Designing a nanobody against a Pseudomonas DUF2622 protein

The surface this nanobody covers is mostly helical, with acidic side chains lying beside a hydrophobic patch and a short stretch of loop. It belongs to our target, a DUF2622 domain-containing protein from Pseudomonas.

Target sequence: MANYMVRVEIFKADSEEYADLHKALEALGLKRTVQGDNGVLRMPPGTYYGASSLGTYELREKVKTIAAPFSYPADPSVFVSESSDWSGWLRLA

Starting nanobody: QVQLVESGGGLVQAGGSLRLSCAASGSTVSDNVTGWYRQAPGKQRELVAAIRRSGIIIYADSVKGRFTLSRDNAKNTVYLQMNSLKPEDTAVYYCNVLSDLLYWGQGTQVTVSS

Computed backbone of the complex, before any changes:
């Protein structure tokens, strides 16, 4: 079990499609929020954080598969990085 | 439990047609993003076609104009009509439902001979 930061860029999606993407990634354990000292904080757009038992390659492939239906005409961009520590200057969610 | 059963694969000559079916149970196809992916030997699984909850259908560039995705909500089934098949369409085709979890069928082999 490791923590990951995942950045996803999709193209020409409406607000419902972004909401569907967020919900699907949350099912993988990837949330647009992190727990800060004084509350739940909002990650920047297209940025997700969470724990997974998958390695970086497998997690990237699952995220790409989930995002593909929501990105047109370009394929989604997906970046996965294992995180041992984080620090942020983020707004409350 | 969500179950996806694909059918309709087989061997076909180039230029021919096949219709794939994916019958779903335990999940409603009209309430979820559903579609088809394929994987050829030695290649990564790639999107072929998907239908969003809005009803918008997305196709891979390589299949536009040749493949048509549709669904029958009464039968809880998604179809992929594949026309003008080419040898490069040879792959295992997987039905997919994206709900609270990512669900796959077992896959159905499509082989297009020259």
């Amino acid at each position: 079990m490791a923590n990951y930061m995942v950045r996803v860029e999709i193209f020409k999606a409406d607000s419902e499609e972004y909401a569907d993407l967020h919900k699907a990634l949350e099912a993988l354990g990837l949330k647009r929020t992190v727990q800060g000292d004084n509350g739940v904080l909002r990650m920047p757009p297209g940025t997700y954080y969470g724990a997974s038992s998958l390695g970086t390659y497998e997690l990237r492939e699952k995220v790409k598969t989930i995002a593909a239906p929501f990105s047109y005409p370009a394929d989604p961009s997906v970046f996965v990085s294992e995180s041992s520590d984080w620090s942020g200057w983020l707004r409350l969610a | 439990q969500v179950q996806l059963v694909e059918s309709g694969g087989g061997l076909v000559q180039a230029g021919g047609s096949l219709r794939l079916s994916c019958a779903a149970s335990g999940s409603t196809v009209s309430d979820n993003v559903t579609g088809w992916y394929r994987q050829a030997p030695g290649k990564q699984r790639e999107l072929v076609a998907a239908i969003r909850r809005s009803g918008i259908i997305i196709y891979a560039d390589s299949v536009k104009g040749r493949f048509t995705l549709s669904r029958d909500n009464a039968k809880n089934t998604v179809y992929l009509q594949m026309n003008s098949l080419k040898p490069e369409d040879t792959a295992v085709y997987y039905c997919n439902v994206l709900s609270d979890l990512l669900y796959w069928g077992q896959g159905t082999q499509v082989t297009v001979s020259s």

Every structure and every effect on binding here comes from computation, and none from experiment. Numbering runs sequentially along each chain rather than following an antibody scheme. Mutations are always in the binder, whose variable loops are CDR1, CDR2 and CDR3. Each mutant is built on and compared with the baseline, the best design so far.

Would you expect R52V/R53Y/L98V to help this binder engage the target? Prediction: no, it should greatly hinder engagement. In the starting CDR2, R52 forms a salt bridge with target E17, and R53 does so with target E16 and D20. In CDR3, L98 rests against target A24, I66 and F70. The mutant has no reliable pose. Losing both positive charges beside an acidic helix is a plausible cause, though the smaller residue at 98 may contribute.

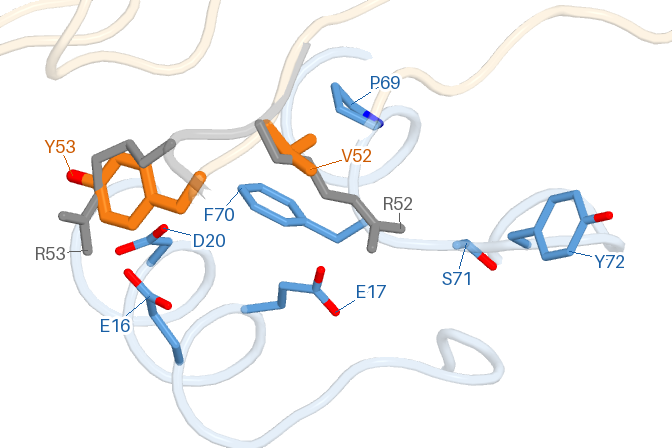
R52V and R53Y are overlaid on the baseline pose near target E16, E17, D20 and F70, with old side chains gray, new ones orange and target residues blue. These views use one predicted model apiece and draw its polar contacts as dashes; the discussion ignores those that don't recur across predictions.

What is the effect of V33Q/R52Y/D100W on binding? Prediction: strongly negative. V33 in CDR1 lies against target P69 and F70, while D100 in CDR3 only grazes target A27. The model cannot place this mutant with confidence. Glutamine may be too long for its hydrophobic surroundings, and tyrosine cannot keep R52's salt bridge, but no mutation is tested separately.

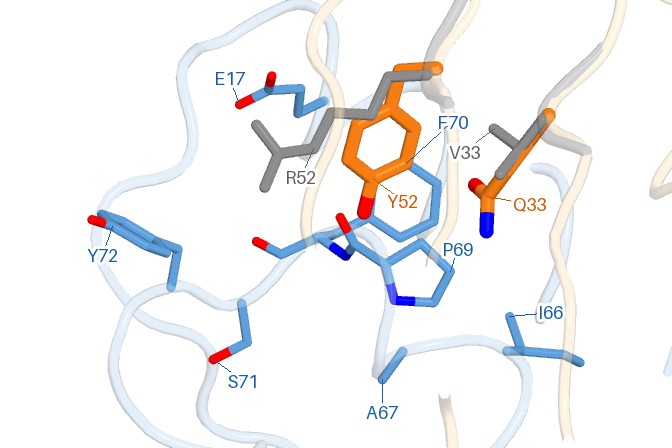
R52Y and V33Q are overlaid on the baseline pose near target E17, P69 and F70.

Does the L98W mutant gain or lose affinity? Prediction: it loses affinity. Leucine's contacts with target A24, I66 and F70 give way to an uncertain pose. Tryptophan is hydrophobic too, so the shape and bulk of its double ring are the likelier problem.

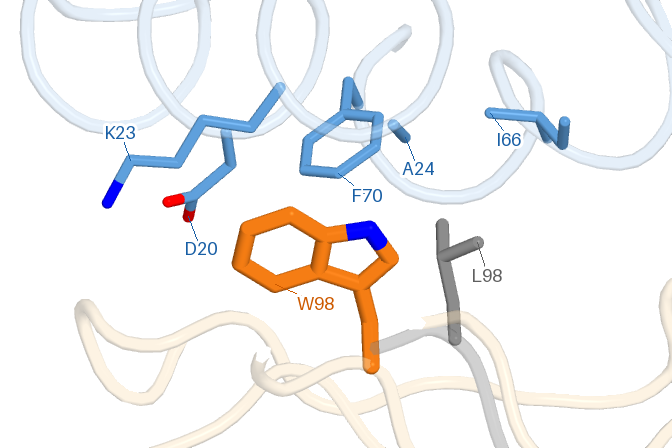
L98W is shown with target A24, I66 and F70.

Is R52S/I56T/I58L/L102I enhancing, neutral or detrimental? Prediction: highly detrimental. In CDR2, I56 brushes target E17 and I58 sits against target Y72; in CDR3, L102 meets target I66. No dependable complex emerges. Shortening R52 to serine is the most drastic change and may leave a gap beside target F70, but the others could share the blame.

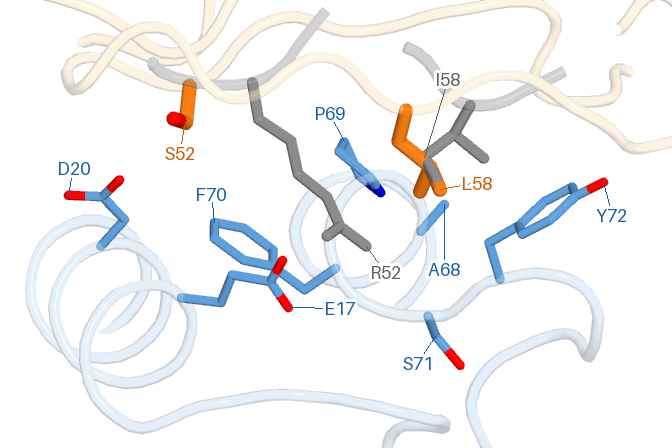
R52S and I58L are shown with target E17, F70 and Y72.

Does R53K disrupt association with the target? Prediction: no, association is essentially unaffected. Arginine pairs with target E16 and D20, whereas lysine lies against D20 and pairs with it alone. One positive charge can apparently stand in for another here. The starting design remains the baseline.

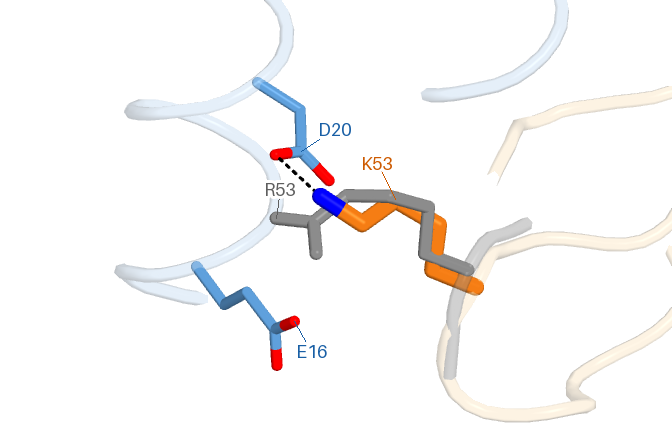
R53K is shown with target E16 and D20.

Would you expect R52L to help engagement? Prediction: yes, it should help. Leucine gives up arginine's salt bridge to target E17 and its hydrogen bonds to the backbone of target P69 and F70, and instead packs against all three. The pose shifts: binder V33 trades target P69 for D20, and framework L47 reaches P69. At target T65, the binder's R45 backbone gains a hydrogen bond, while its Y37 loses one and its W104 loses contact. Hydrophobic packing and the new seating seem to outweigh the lost polar bonds. R52L becomes the baseline.

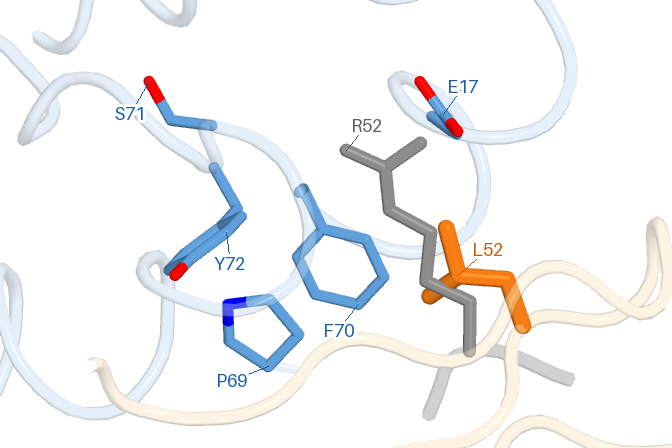
R52L is shown with target E17, P69 and F70.

What does S54R/L98N/D100N do to binding? Prediction: the effect is sharply negative. In the shifted pose, L98 lies along target D20, K23 and A24, while S54 and D100 merely skim target E16 and K23, respectively. The mutant's position is unresolved. Replacing a well-packed leucine with a small polar amide is a reasonable suspect, though an unproven one.

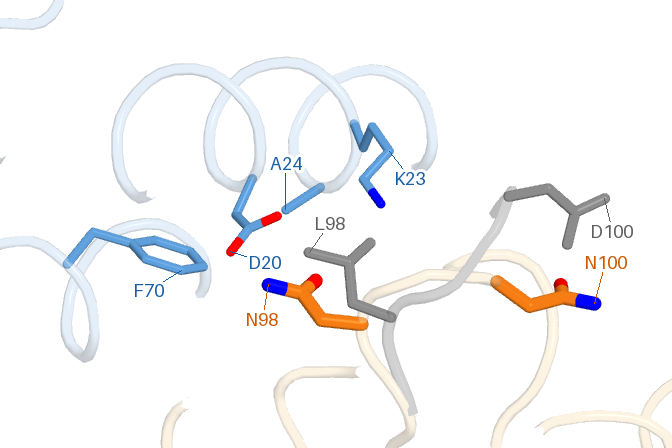
L98N and D100N are overlaid on the baseline pose near target D20, K23 and A24.

Does R53H/Y59V/D100H gain or lose affinity? Prediction: it loses a great deal. Baseline R53 forms salt bridges with target E16 and D20, and the backbone of binder Y59 hydrogen-bonds to target Y72. No trustworthy pose remains. Histidine is shorter than arginine and mostly uncharged, so it probably serves those acids poorly, although the other mutations may matter too.

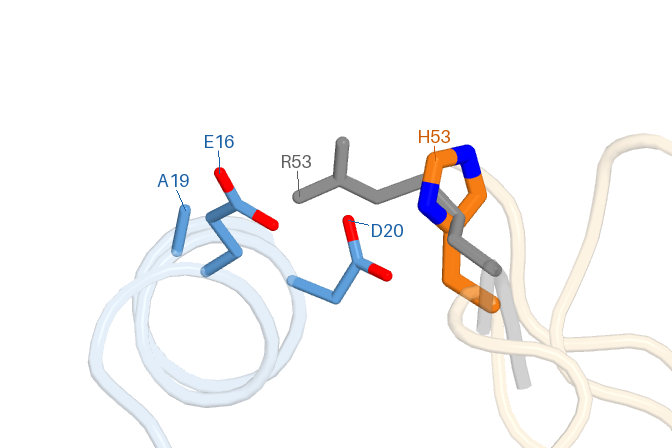
R53H is shown with target E16, A19 and D20.

How would you classify L52P/R53K/Y59G? Prediction: very detrimental. The baseline contacts with target E16, E17, F70 and Y72 cannot be followed into any settled arrangement. R53K was tolerated in the starting design, which turns suspicion toward the other two: proline restricts the backbone and glycine loosens it, and either could distort CDR2.

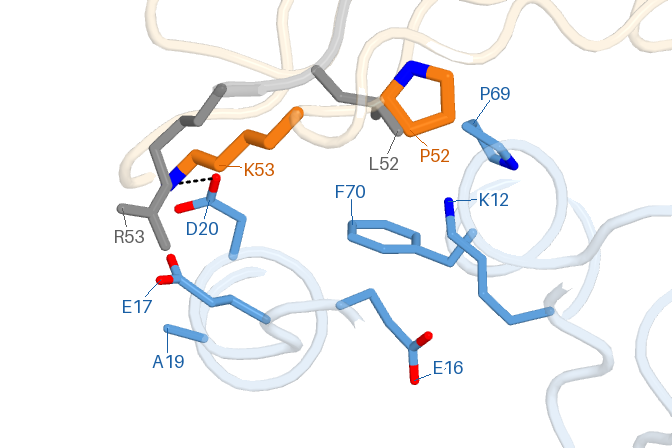
R53K and L52P are shown with target E16, E17, D20 and F70.

Does L98Y disrupt association? Prediction: yes, severely. Leucine fits against target D20, K23 and A24, but with tyrosine the model finds no convincing placement. In this baseline's shifted pose, there may be too little room for a ring against that helix.

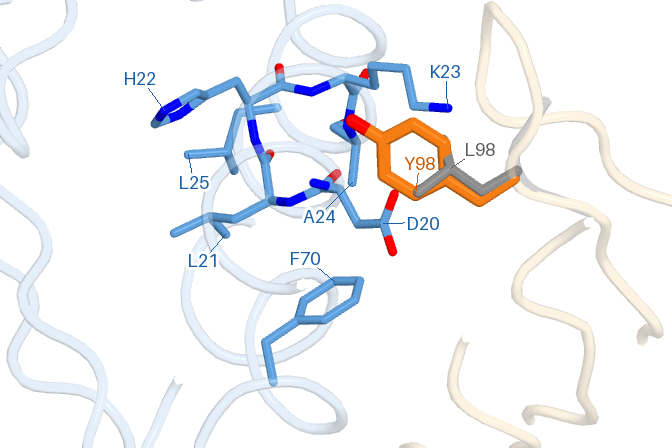
L98Y is overlaid on the baseline pose near target D20, K23, A24 and F70.

Should V33H/S54F/L98R/L102K help engagement? Prediction: no, it should hinder it badly. Baseline V33 touches target D20 and F70, L98 lies by target K23, and L102 meets target A27. The mutant's docking is uncertain. Three hydrophobic contact residues turn polar or charged, and R98 could repel target K23, but we cannot separate these effects.

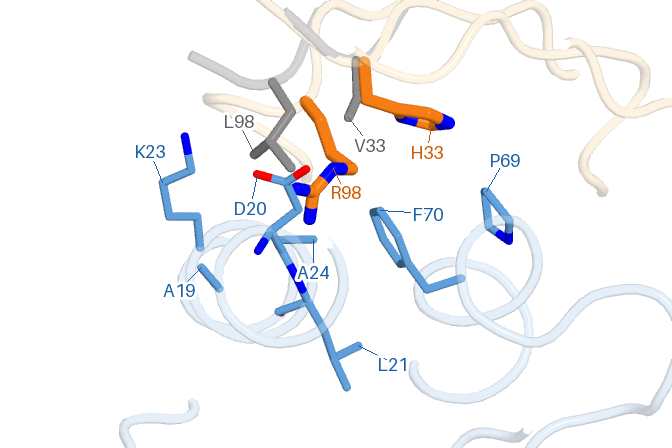
L98R and V33H are overlaid on the baseline pose near target D20, K23 and F70.

What is the effect of L52G/I58L/S99G? Prediction: strongly negative. Glycine removes the side chain that covers target E17, P69 and F70. The other mutations alter I58, against target Y72, and S99, whose backbone hydrogen-bonds to target K23. With no secure pose to inspect, we can only suspect lost packing and floppier loops.

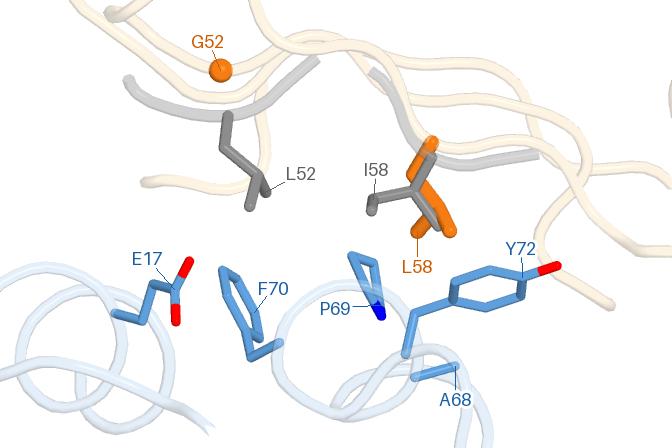
I58L and L52G are overlaid on the baseline pose near target E17, P69, F70 and Y72.

Does V33T/L52R/L98Y/L102I gain or lose affinity? Prediction: it gains affinity. R52 recovers its salt bridge to target E17 and its hydrogen bond to the P69 backbone. T33 rests on target P69 and F70, and I102 on target A24 and I66. Y98 spreads across target A24, I66, P69 and F70 and hydrogen-bonds to the I66 backbone. Binder Y37 regains its bond to target T65, R53 packs against target D20 and L101 reaches target A27, while S99 loses its bond to target K23.

The tyrosine that fared badly alone now fits, presumably because its neighbors seat it differently. No single mutation can take the credit, and all four enter the baseline.

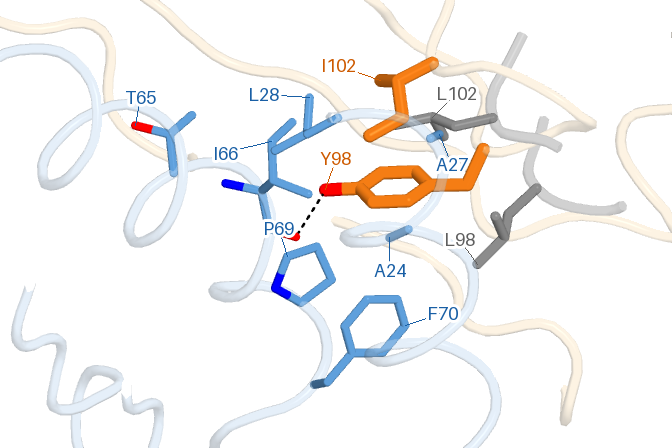
L98Y and L102I are shown with target A24, I66, P69 and F70.

Is I56T enhancing, neutral or detrimental? Prediction: neutral. Neither side chain at this CDR2 position keeps steady contact with the target. Binder R53 stops packing against target D20, at no evident cost. The baseline stays.

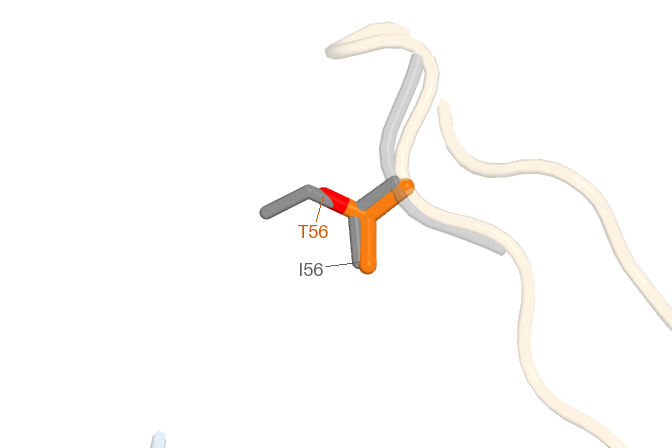
I56T is shown with no target residue close enough to draw.

Does D100V disrupt association? Prediction: yes, it weakens it. Aspartate and valine both just graze target A27. Binder R53 loses its packing on target D20, but that also happens with the neutral I56T, so the contacts do not explain this result.

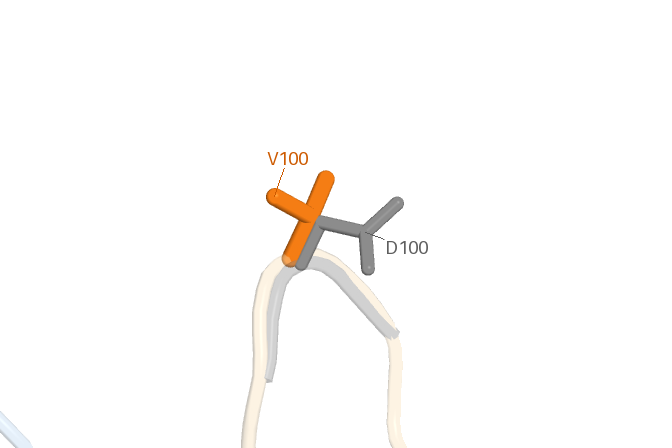
D100V is shown without target residues, none being near enough.

Would you expect T33R to help? Prediction: no, it should greatly hinder engagement. Threonine sits against target P69 and F70, whereas arginine yields no credible pose. A long, charged side chain probably cannot fit where the compact valine and threonine do.

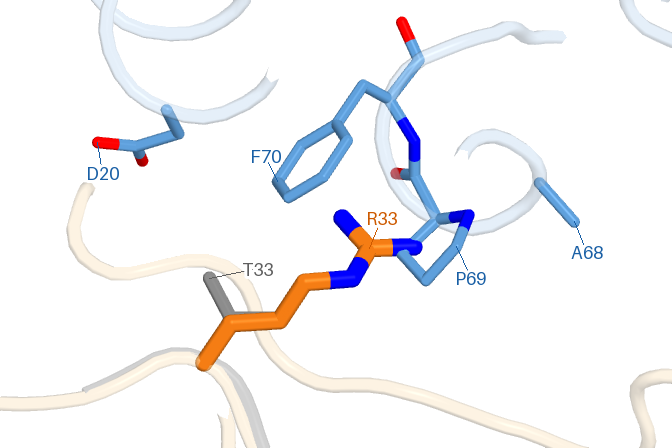
T33R is overlaid on the baseline pose near target D20, P69 and F70.

What does T33H/Y98L/L101I do to binding? Prediction: the effect is heavily negative. Leucine cannot make Y98's hydrogen bond to target I66, histidine may crowd target P69 and F70, and L101I reshapes the contact with target A27. The pose is left in doubt. Since L98 serves in earlier baselines, H33 is a likely contributor, though it is not isolated.

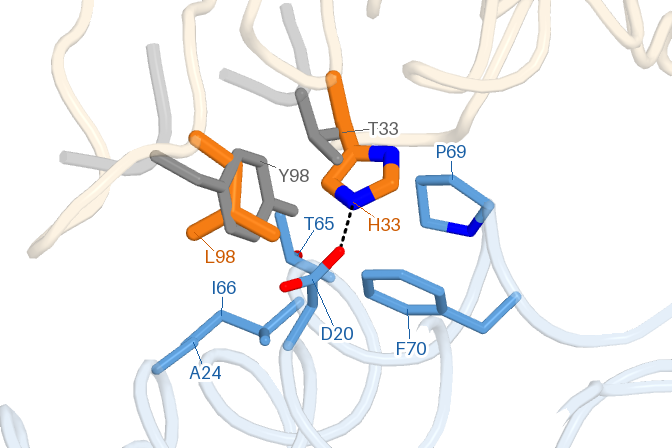
Y98L and T33H are shown with target I66, P69 and F70.

Does T28I/T34V/I56T gain or lose affinity? Prediction: it gains affinity. None of these positions holds steady contact with the target, before or after. Elsewhere, binder W104 returns to target T65, the R45 backbone loses its bond there, and L101 leaves target A27. I56T alone is neutral, so the CDR1 mutations at 28 and 34, or the combination, may adjust how the loops sit. The contacts give no clear explanation. All three are kept.

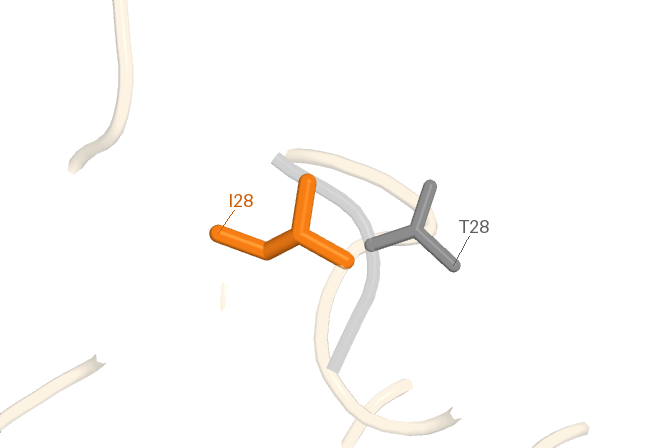
T28I is shown with no target residue in drawing range.

That mutant is the best design overall. It differs from the start by T28I/V33T/T34V/I56T/L98Y/L102I, has a confidently modelled interface and is predicted to bind far better.

Final nanobody: QVQLVESGGGLVQAGGSLRLSCAASGSIVSDNTVGWYRQAPGKQRELVAAIRRSGTIIYADSVKGRFTLSRDNAKNTVYLQMNSLKPEDTAVYYCNVYSDLIYWGQGTQVTVSS

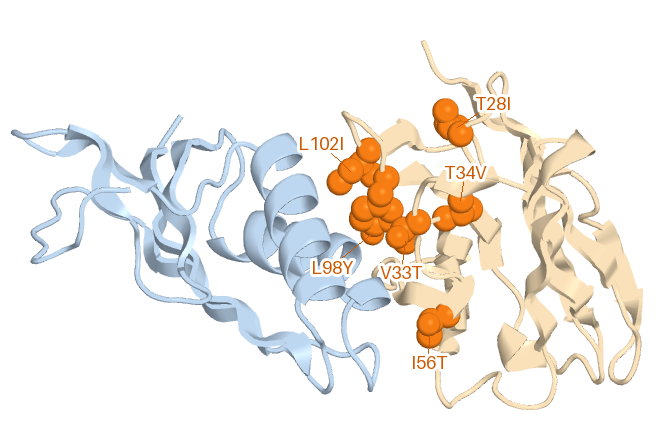
The final complex shows the target in pale blue, the binder in pale orange and side chains that differ from the start as orange spheres.

So what does this target want? The predictions favor covering its hydrophobic patch of A24, I66, P69 and F70 with a compact valine or threonine at binder position 33, leucine or isoleucine at 102, and leucine or tyrosine at 98. Tyrosine adds a hydrogen bond to the target backbone, but is favored only alongside T33, R52 and I102.

For the target's acidic E16, E17 and D20, they favor arginine or lysine at binder position 53, and a side chain at 52 that reaches both E17 and F70: arginine in the final design, or leucine in a shifted pose. Around this core, the modelled binder keeps Y37 and W104 on target T65, Q44 on target Y57 and E61, L47 and A50 on target P69, and I58 and its own K64 on target Y72.

The predictions argue against arginine at 33, tryptophan at 98 and valine at 100. Less certainly, because these come only in combinations, they also disfavor other large residues at 33, very small ones or proline at 52, loss of the charge at 53, and asparagine or arginine at 98.